Engineer: The target is a bacterial N-acetyltransferase, and the site is a set of strands with their neighboring loops. The binder is a nanobody, and both chains are numbered sequentially.

Target: MAENYELIDNKERHQYEFHVEKYTPRIEYIKSINGEIFLTHTEVPAGLGGRGIGSQLVEKTLQDIERQQLRLVPLCPFIAGYIHKHPEWRRIVLRGVHV

Starting nanobody: QVQLVESGGGPVEAGGSLRLSCAASGRTSGIIFMAWFRQAPGKEREFLSVLMWSGSIASIADSVKGRFTMSRDPAKITVYLQMNGLKPEDTAVYYCAAAYIIGYTSSGGRRSTIDWGQGTQVTVSS

Here is the predicted structure of the unmutated complex.
Amino acid sequence: MAENYELIDNKERHQYEFHVEKYTPRIEYIKSINGEIFLTHTEVPAGLGGRGIGSQLVEKTLQDIERQQLRLVPLCPFIAGYIHKHPEWRRIVLRGVHV
Amino acid sequence: QVQLVESGGGPVEAGGSLRLSCAASGRTSGIIFMAWFRQAPGKEREFLSVLMWSGSIASIADSVKGRFTMSRDPAKITVYLQMNGLKPEDTAVYYCAAAYIIGYTSSGGRRSTIDWGQGTQVTVSS
């Protein structure tokens, strides 16, 4: 069975996360009242390396941002790198932000 | 709460320069980043520049790259936007924003928010 994790929007901690075994890989965010979402930090524990969990976390996070019609500002190199490899996601990036 | 005070706007001729300032006061110990945006009449708010307070990441919008530079004064919680080669299309209200920690949850998570200044008008005449 392919690994498929449920995205959790942890509004108390202001982060998207997965619950994977004992680990909680996450993307921290700040939402503005004007509909912008700033992705400020990505953490994928070293014990989860090489399983595609980081890429799945980013993809599902970007899908949720699109569903909410928010405008993305990627301030984390991991997420900016993902968008560089998957440039179709530039459609949700706030106008003017270089990725 | 963080209070943001922008200054340095005003009228300027095309080709000229301005330096905008944004001074933060209040709950400044938890600042995560500061940023500049602008909004021209009838247009959406446009991102210009952001600087992570840790100093590890800065970004500037393609539309102003090479003309605008963001910097900070680490002794004060103050950021600047140096604007050179100004054009009539740069006419807008320029806003400063600061994102900062407002508290922590019992589980150790961070609560954060973003505040905006009231804006400073830049008007570029030909």

Analyst: All structures and outcomes here come from computational prediction, with nothing measured.

Engineer: Round 1 is F33V, in CDR1, where the phenylalanine rests against target F38, T40 and L75. What happens?

Analyst: Predicted binding is weaker, and no reliable pose emerges. Valine is probably too short to cover this mostly hydrophobic patch.

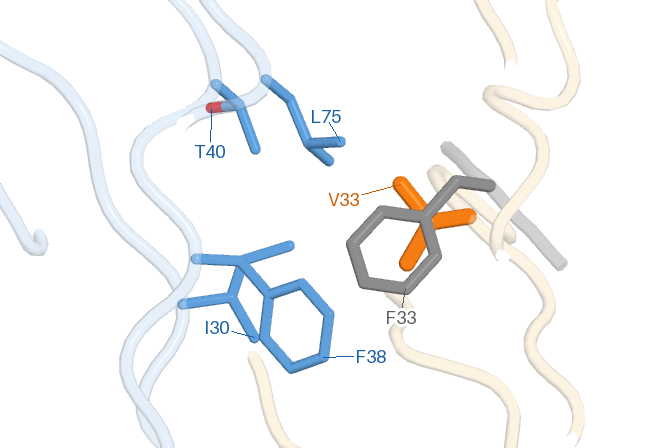
F33V, with the old side chain gray, the new one orange, and target I30, F38, T40 and L75 blue. Each close-up shows one of several predicted models, with close polar atoms joined by dashes; some don't hold up in repeat predictions, and the text doesn't count them.

Engineer: And F33Y+I114M? Besides the ring, this changes a CDR3 isoleucine lying against target S32 and F38.

Analyst: A large predicted loss, with no dependable pose. Burying a hydroxyl may be costly, but methionine could share the blame.

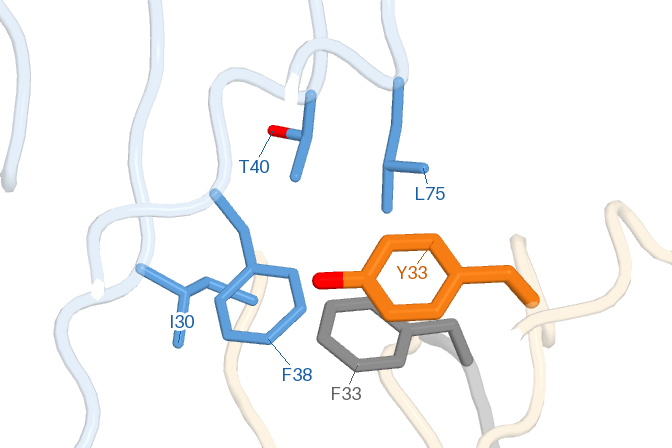
F33Y beside target F38, T40 and L75.

Engineer: Round 3 is S112L+I114D. Binder S112, also in CDR3, touches target I30 and hydrogen-bonds through its backbone to target H14.

Analyst: The pair is predicted to be damaging. Its placement is uncertain, though a carboxylate would plausibly sit poorly against target F38.

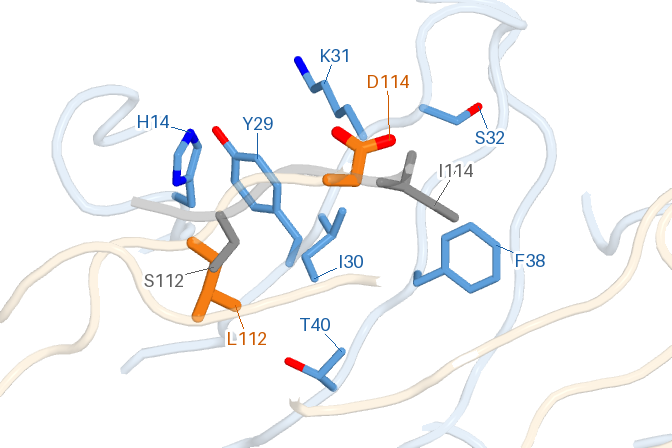
S112L+I114D near target H14, I30, S32 and F38.

Engineer: What about R110S, at the CDR3 arginine that forms a salt bridge with target E28?

Analyst: Predicted binding weakens, leaving no trustworthy pose. Short, neutral serine presumably cannot replace that charge pairing.

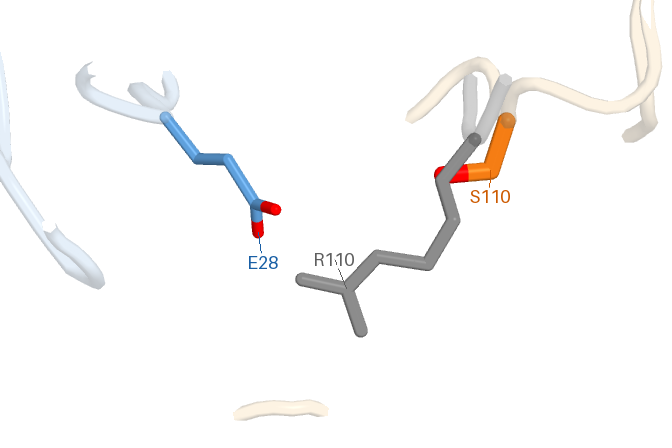
R110S opposite target E28.

Engineer: Round 5 is I32V+F33W+G109D. Binder F33 covers the hydrophobic patch, while I32 and G109 only graze target I30 and R13, respectively.

Analyst: Predicted binding is much weaker, and the pose is unresolved. Tryptophan may be too bulky, but its effect is not isolated.

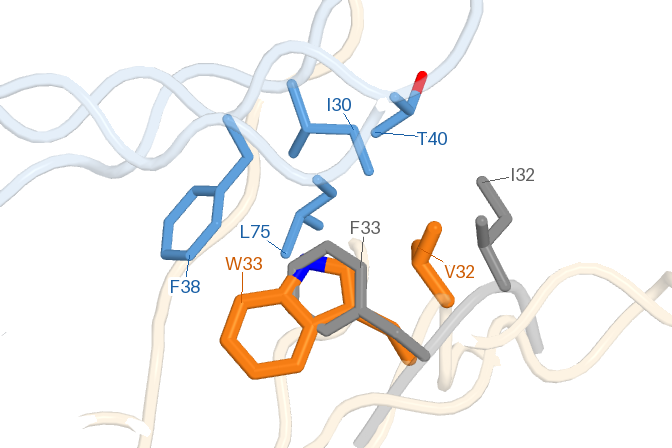
I32V+F33W with target I30, F38, T40 and L75.

Engineer: How does R110K fare, at the salt bridge to target E28?

Analyst: It is predicted to be tolerated, with no gain, so the start remains the reference. Lysine only brushes target R13 and E28, and binder E44 loses its salt bridge to target R71. Compared with serine, this suggests that positive charge matters more here than exact geometry.

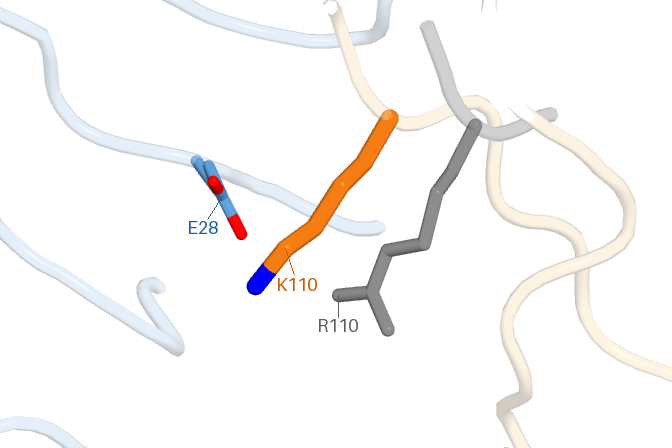
R110K opposite target E28.

Engineer: Round 7 is F33L, again replacing the ring against target F38, T40 and L75.

Analyst: A predicted loss, without a reliable pose. Since valine also falls short, the patch seems to want phenylalanine's size or flat shape as well as hydrophobicity.

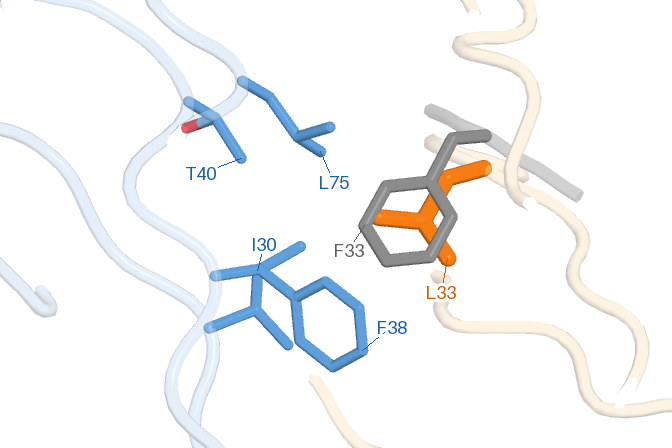
F33L beside target F38, T40 and L75.

Engineer: And M52G+G109N+I114F? Binder M52, in CDR2, meets target L75, G109 skims target R13, and I114 meets target S32 and F38.

Analyst: Predicted binding is weaker, with no settled placement. Removing methionine's packing or crowding position 114 could each contribute.

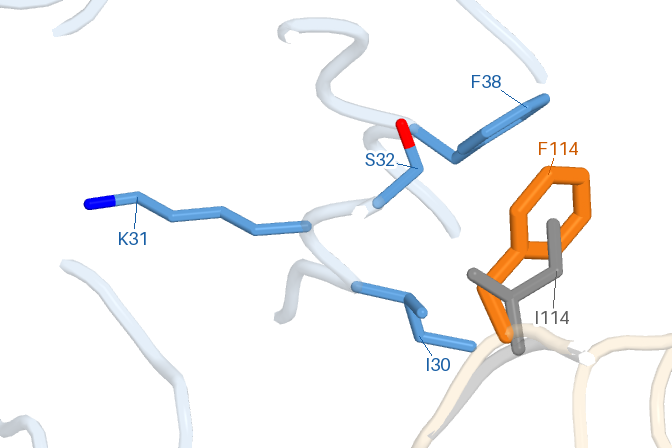
I114F laid onto the earlier pose, near target I30, S32 and F38.

Engineer: Round 9 is A99L+S112A. Both original CDR3 residues touch target I30, and the serine's backbone bonds to target H14.

Analyst: This is predicted to be severely damaging, and the contacts cannot be read reliably. Leucine may overfill the space beside target I30, though losing serine could also matter.

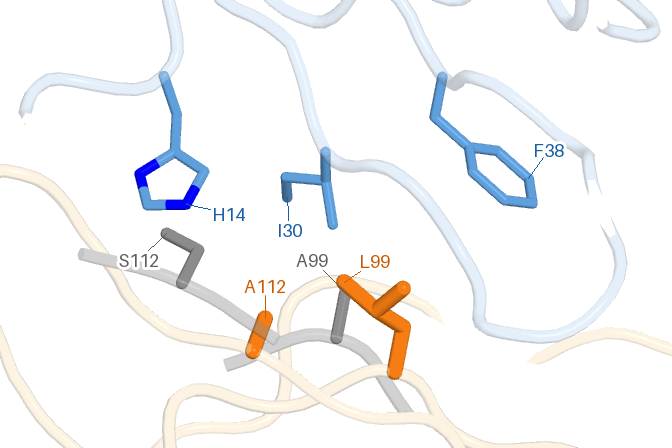
A99L+S112A near target H14, I30 and F38.

Engineer: What about S112R alone, at that same serine beside target H14 and I30?

Analyst: Predicted binding is stronger, and this becomes the reference. Arginine keeps those contacts and adds hydrogen bonds to the backbone of target R13, H14 and Y29. Its long side chain likely reaches carbonyls that serine cannot. Binder I57 also picks up target C76, and binder R111 target H14.

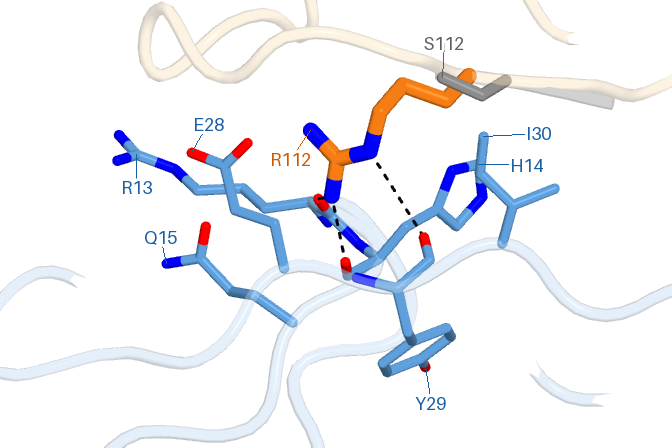
S112R among target R13, H14, E28, Y29 and I30.

Engineer: Round 11 is V50K+I114P. Binder V50, in CDR2, leans on target L75, and I114 on target I30, S32 and F38.

Analyst: The predicted loss is large, with no credible pose. Lysine may bury a charge, and proline may distort the end of CDR3.

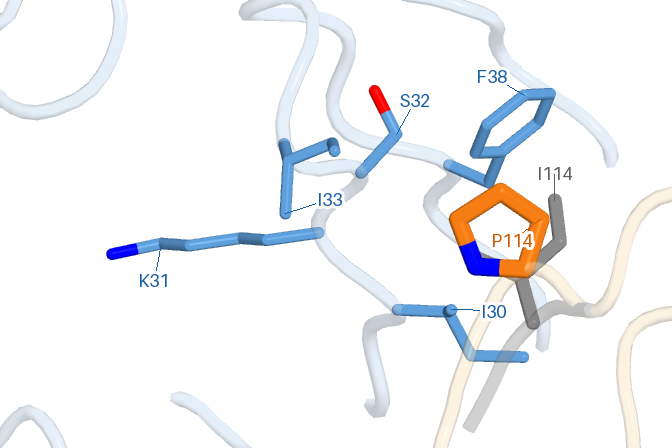
I114P laid onto the earlier pose, near target I30, S32 and F38.

Engineer: And F33I+R111Q, changing the ring on the hydrophobic patch and the CDR3 arginine against target H14?

Analyst: Predicted binding is far weaker, and the placement is uncertain. That fits a preference for phenylalanine, although glutamine may contribute.

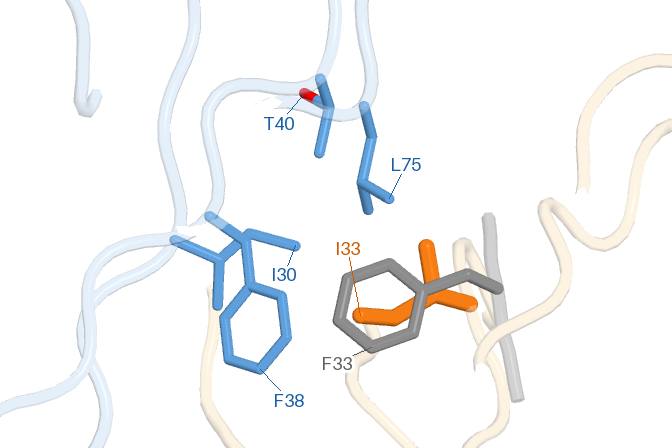
F33I beside target F38, T40 and L75.

Engineer: Round 13 is S54D+R112S. Binder S54, in CDR2, has no lasting contact, while R112 bonds to the backbone of target R13, H14 and Y29.

Analyst: Predicted binding is about unchanged, and the reference stays. Serine retains only its backbone bond to target H14 and contact with target I30, while aspartate finds no partner. Aspartate may offset the missing arginine, but the contacts do not show how.

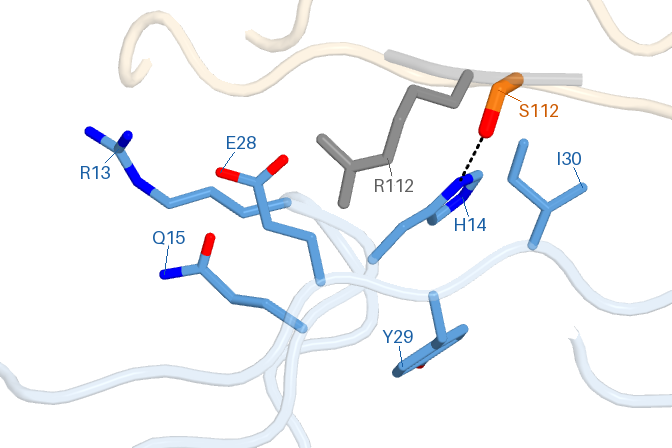
R112S among target R13, H14, Y29 and I30.

Engineer: What about S54D+S107R? It pairs the same CDR2 substitution with one at a CDR3 serine whose backbone bonds to target R13.

Analyst: A predicted gain, and both join the reference. Binder R107 keeps that bond and forms a salt bridge with target E12, while binder D54 stays free. Framework F47 gains a backbone bond to target R95 and contact with target G96, though framework K43 nears the like-charged R95. Binder F33, M52 and I57 lose target T40, L75 and C76, respectively. The salt bridge may help, but neither substitution is tested alone on this reference.

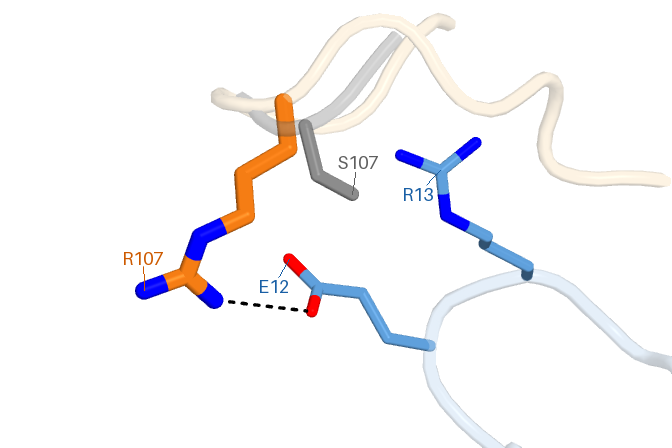
S107R beside target E12 and R13.

Engineer: Round 15 is I32L+S56K+A58Y. Binder I32 grazes target I30, and the CDR2 residues S56 and A58 have no consistent partner.

Analyst: The set is predicted to be advantageous and enters the reference. Leucine still only grazes target I30, the other two remain unengaged, and binder T105 loosens from target E12. These contacts do not explain the gain.

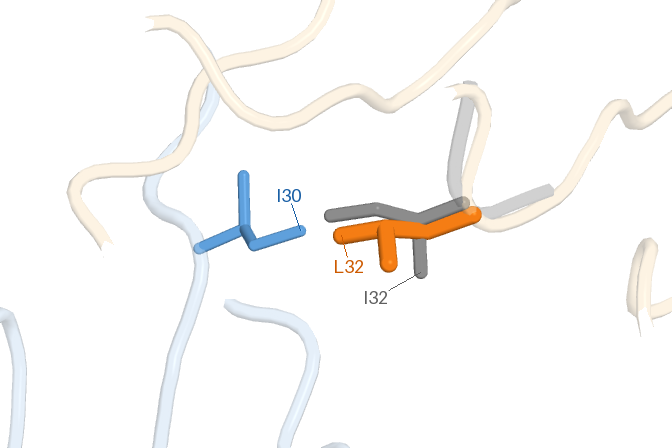
I32L near target I30.

Engineer: And F33W+R110Y+R112N? The ring now touches target F38 and L75. Both arginines pair with target E28, and binder R112 still bonds to the target backbone.

Analyst: A large predicted loss, with no dependable pose. Removing both charges near target E28 probably hurts, and tryptophan may add crowding.

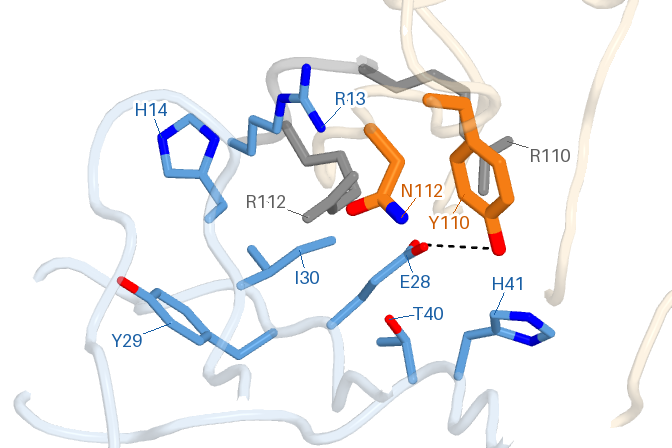
R110Y+R112N near target R13, H14, E28 and Y29.

Engineer: Round 17 is Y58A+R107S+R112S. Binder Y58 has no regular contact, R107 now lies against target R13 despite their like charges, and R112 engages target E28 and nearby backbone.

Analyst: Predicted binding is much weaker. Binder A58 is unengaged, S107 hydrogen-bonds to target R13, and S112 keeps only target H14 and I30. Framework W116 loses its hydrogen bond to target S32. Losing the R112 network may contribute, but that reversal is tolerated in round 13, so context seems to matter.

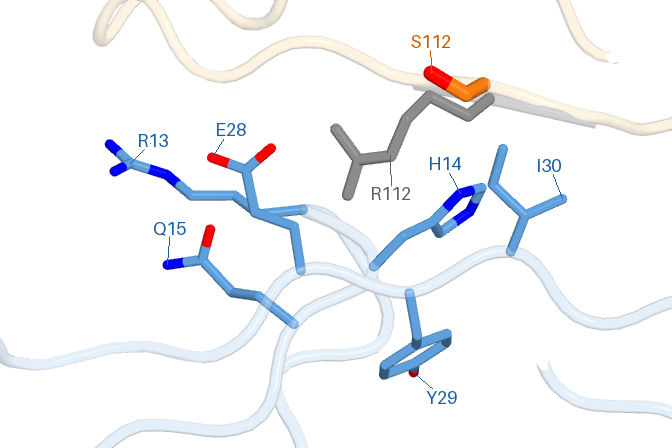
R112S among target R13, H14, E28, Y29 and I30.

Engineer: What about T105F, at a CDR3 threonine in light contact with target E12 and R13?

Analyst: It is predicted to be severely damaging. Phenylalanine settles against target R13 and the pose shifts. Binder F47 gains target L94, and binder M52 and I57 gain target L75, but framework F37 loses target F38 and L94, and framework E46 loses target R95. A bulky ring at this polar spot seems to unseat the framework.

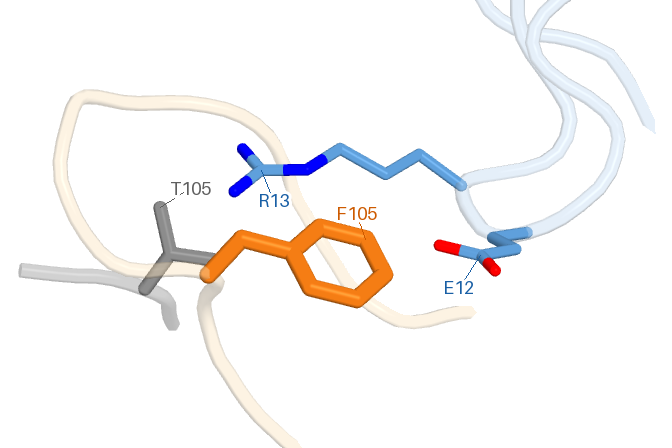
T105F near target E12 and R13, with the old binder laid onto the new pose.

Engineer: Round 19 is T105N+R112I+T113I. Binder T105 brushes target E12 and R13, T113 brushes target I30, and R112 holds its polar network.

Analyst: The predicted loss is large, and the pose moves. Binder I112 touches target I30 and S32 and bonds backbone to backbone with target I33, while binder N105 and I113 have no stable contacts. Framework F37 loses target L94, and framework E46 and F47 lose target R95. Isoleucine cannot supply arginine's side-chain bonds, a plausible cause that is not isolated.

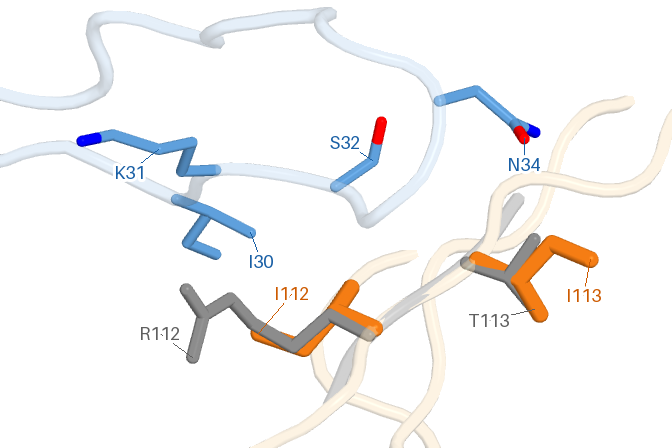
R112I+T113I near target I30, K31, S32 and N34, with the old binder laid onto the new pose.

Engineer: Which design comes out best overall?

Analyst: The round 15 reference, carrying I32L+S54D+S56K+A58Y+S107R+S112R. Its predicted binding is far stronger than the start's, and its interface is modelled with confidence.

Final nanobody: QVQLVESGGGPVEAGGSLRLSCAASGRTSGILFMAWFRQAPGKEREFLSVLMWDGKIYSIADSVKGRFTMSRDPAKITVYLQMNGLKPEDTAVYYCAAAYIIGYTSRGGRRRTIDWGQGTQVTVSS

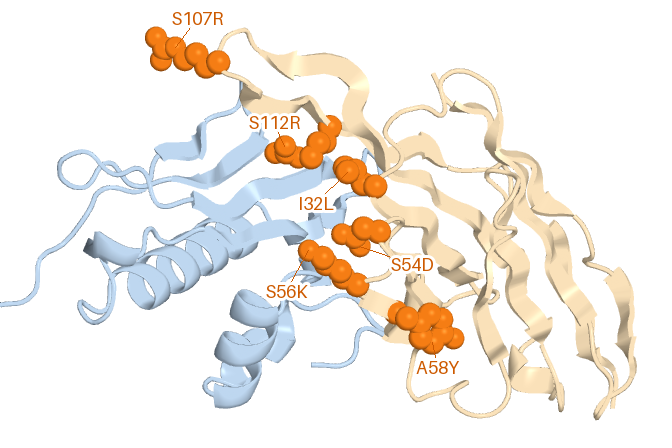
The final complex, with the target pale blue, the binder pale orange, and side chains that differ from the start as orange spheres.

Engineer: So what does this target want from a binder?

Analyst: The predictions favor a hydrophobic center on target I30, F38 and L75. Binder position 33 does best with phenylalanine. Binder V50 and I114 also look worth keeping, although they change only in combinations. The framework extends the interface, with F37, F47 and D62 along the target loop from L94 to H98.

Beside that center, the predictions favor long, positive CDR3 side chains: arginine or lysine at binder 110 near target E28, and arginine at 112 to reach the target backbone. Binder R107, D54, L32, K56 and Y58 earn their predicted gains only in groups.

They argue against smaller aliphatic residues at binder 33, serine at 110 and phenylalanine at 105. Less certainly, they also disfavor larger rings at 33 and charges within the hydrophobic center.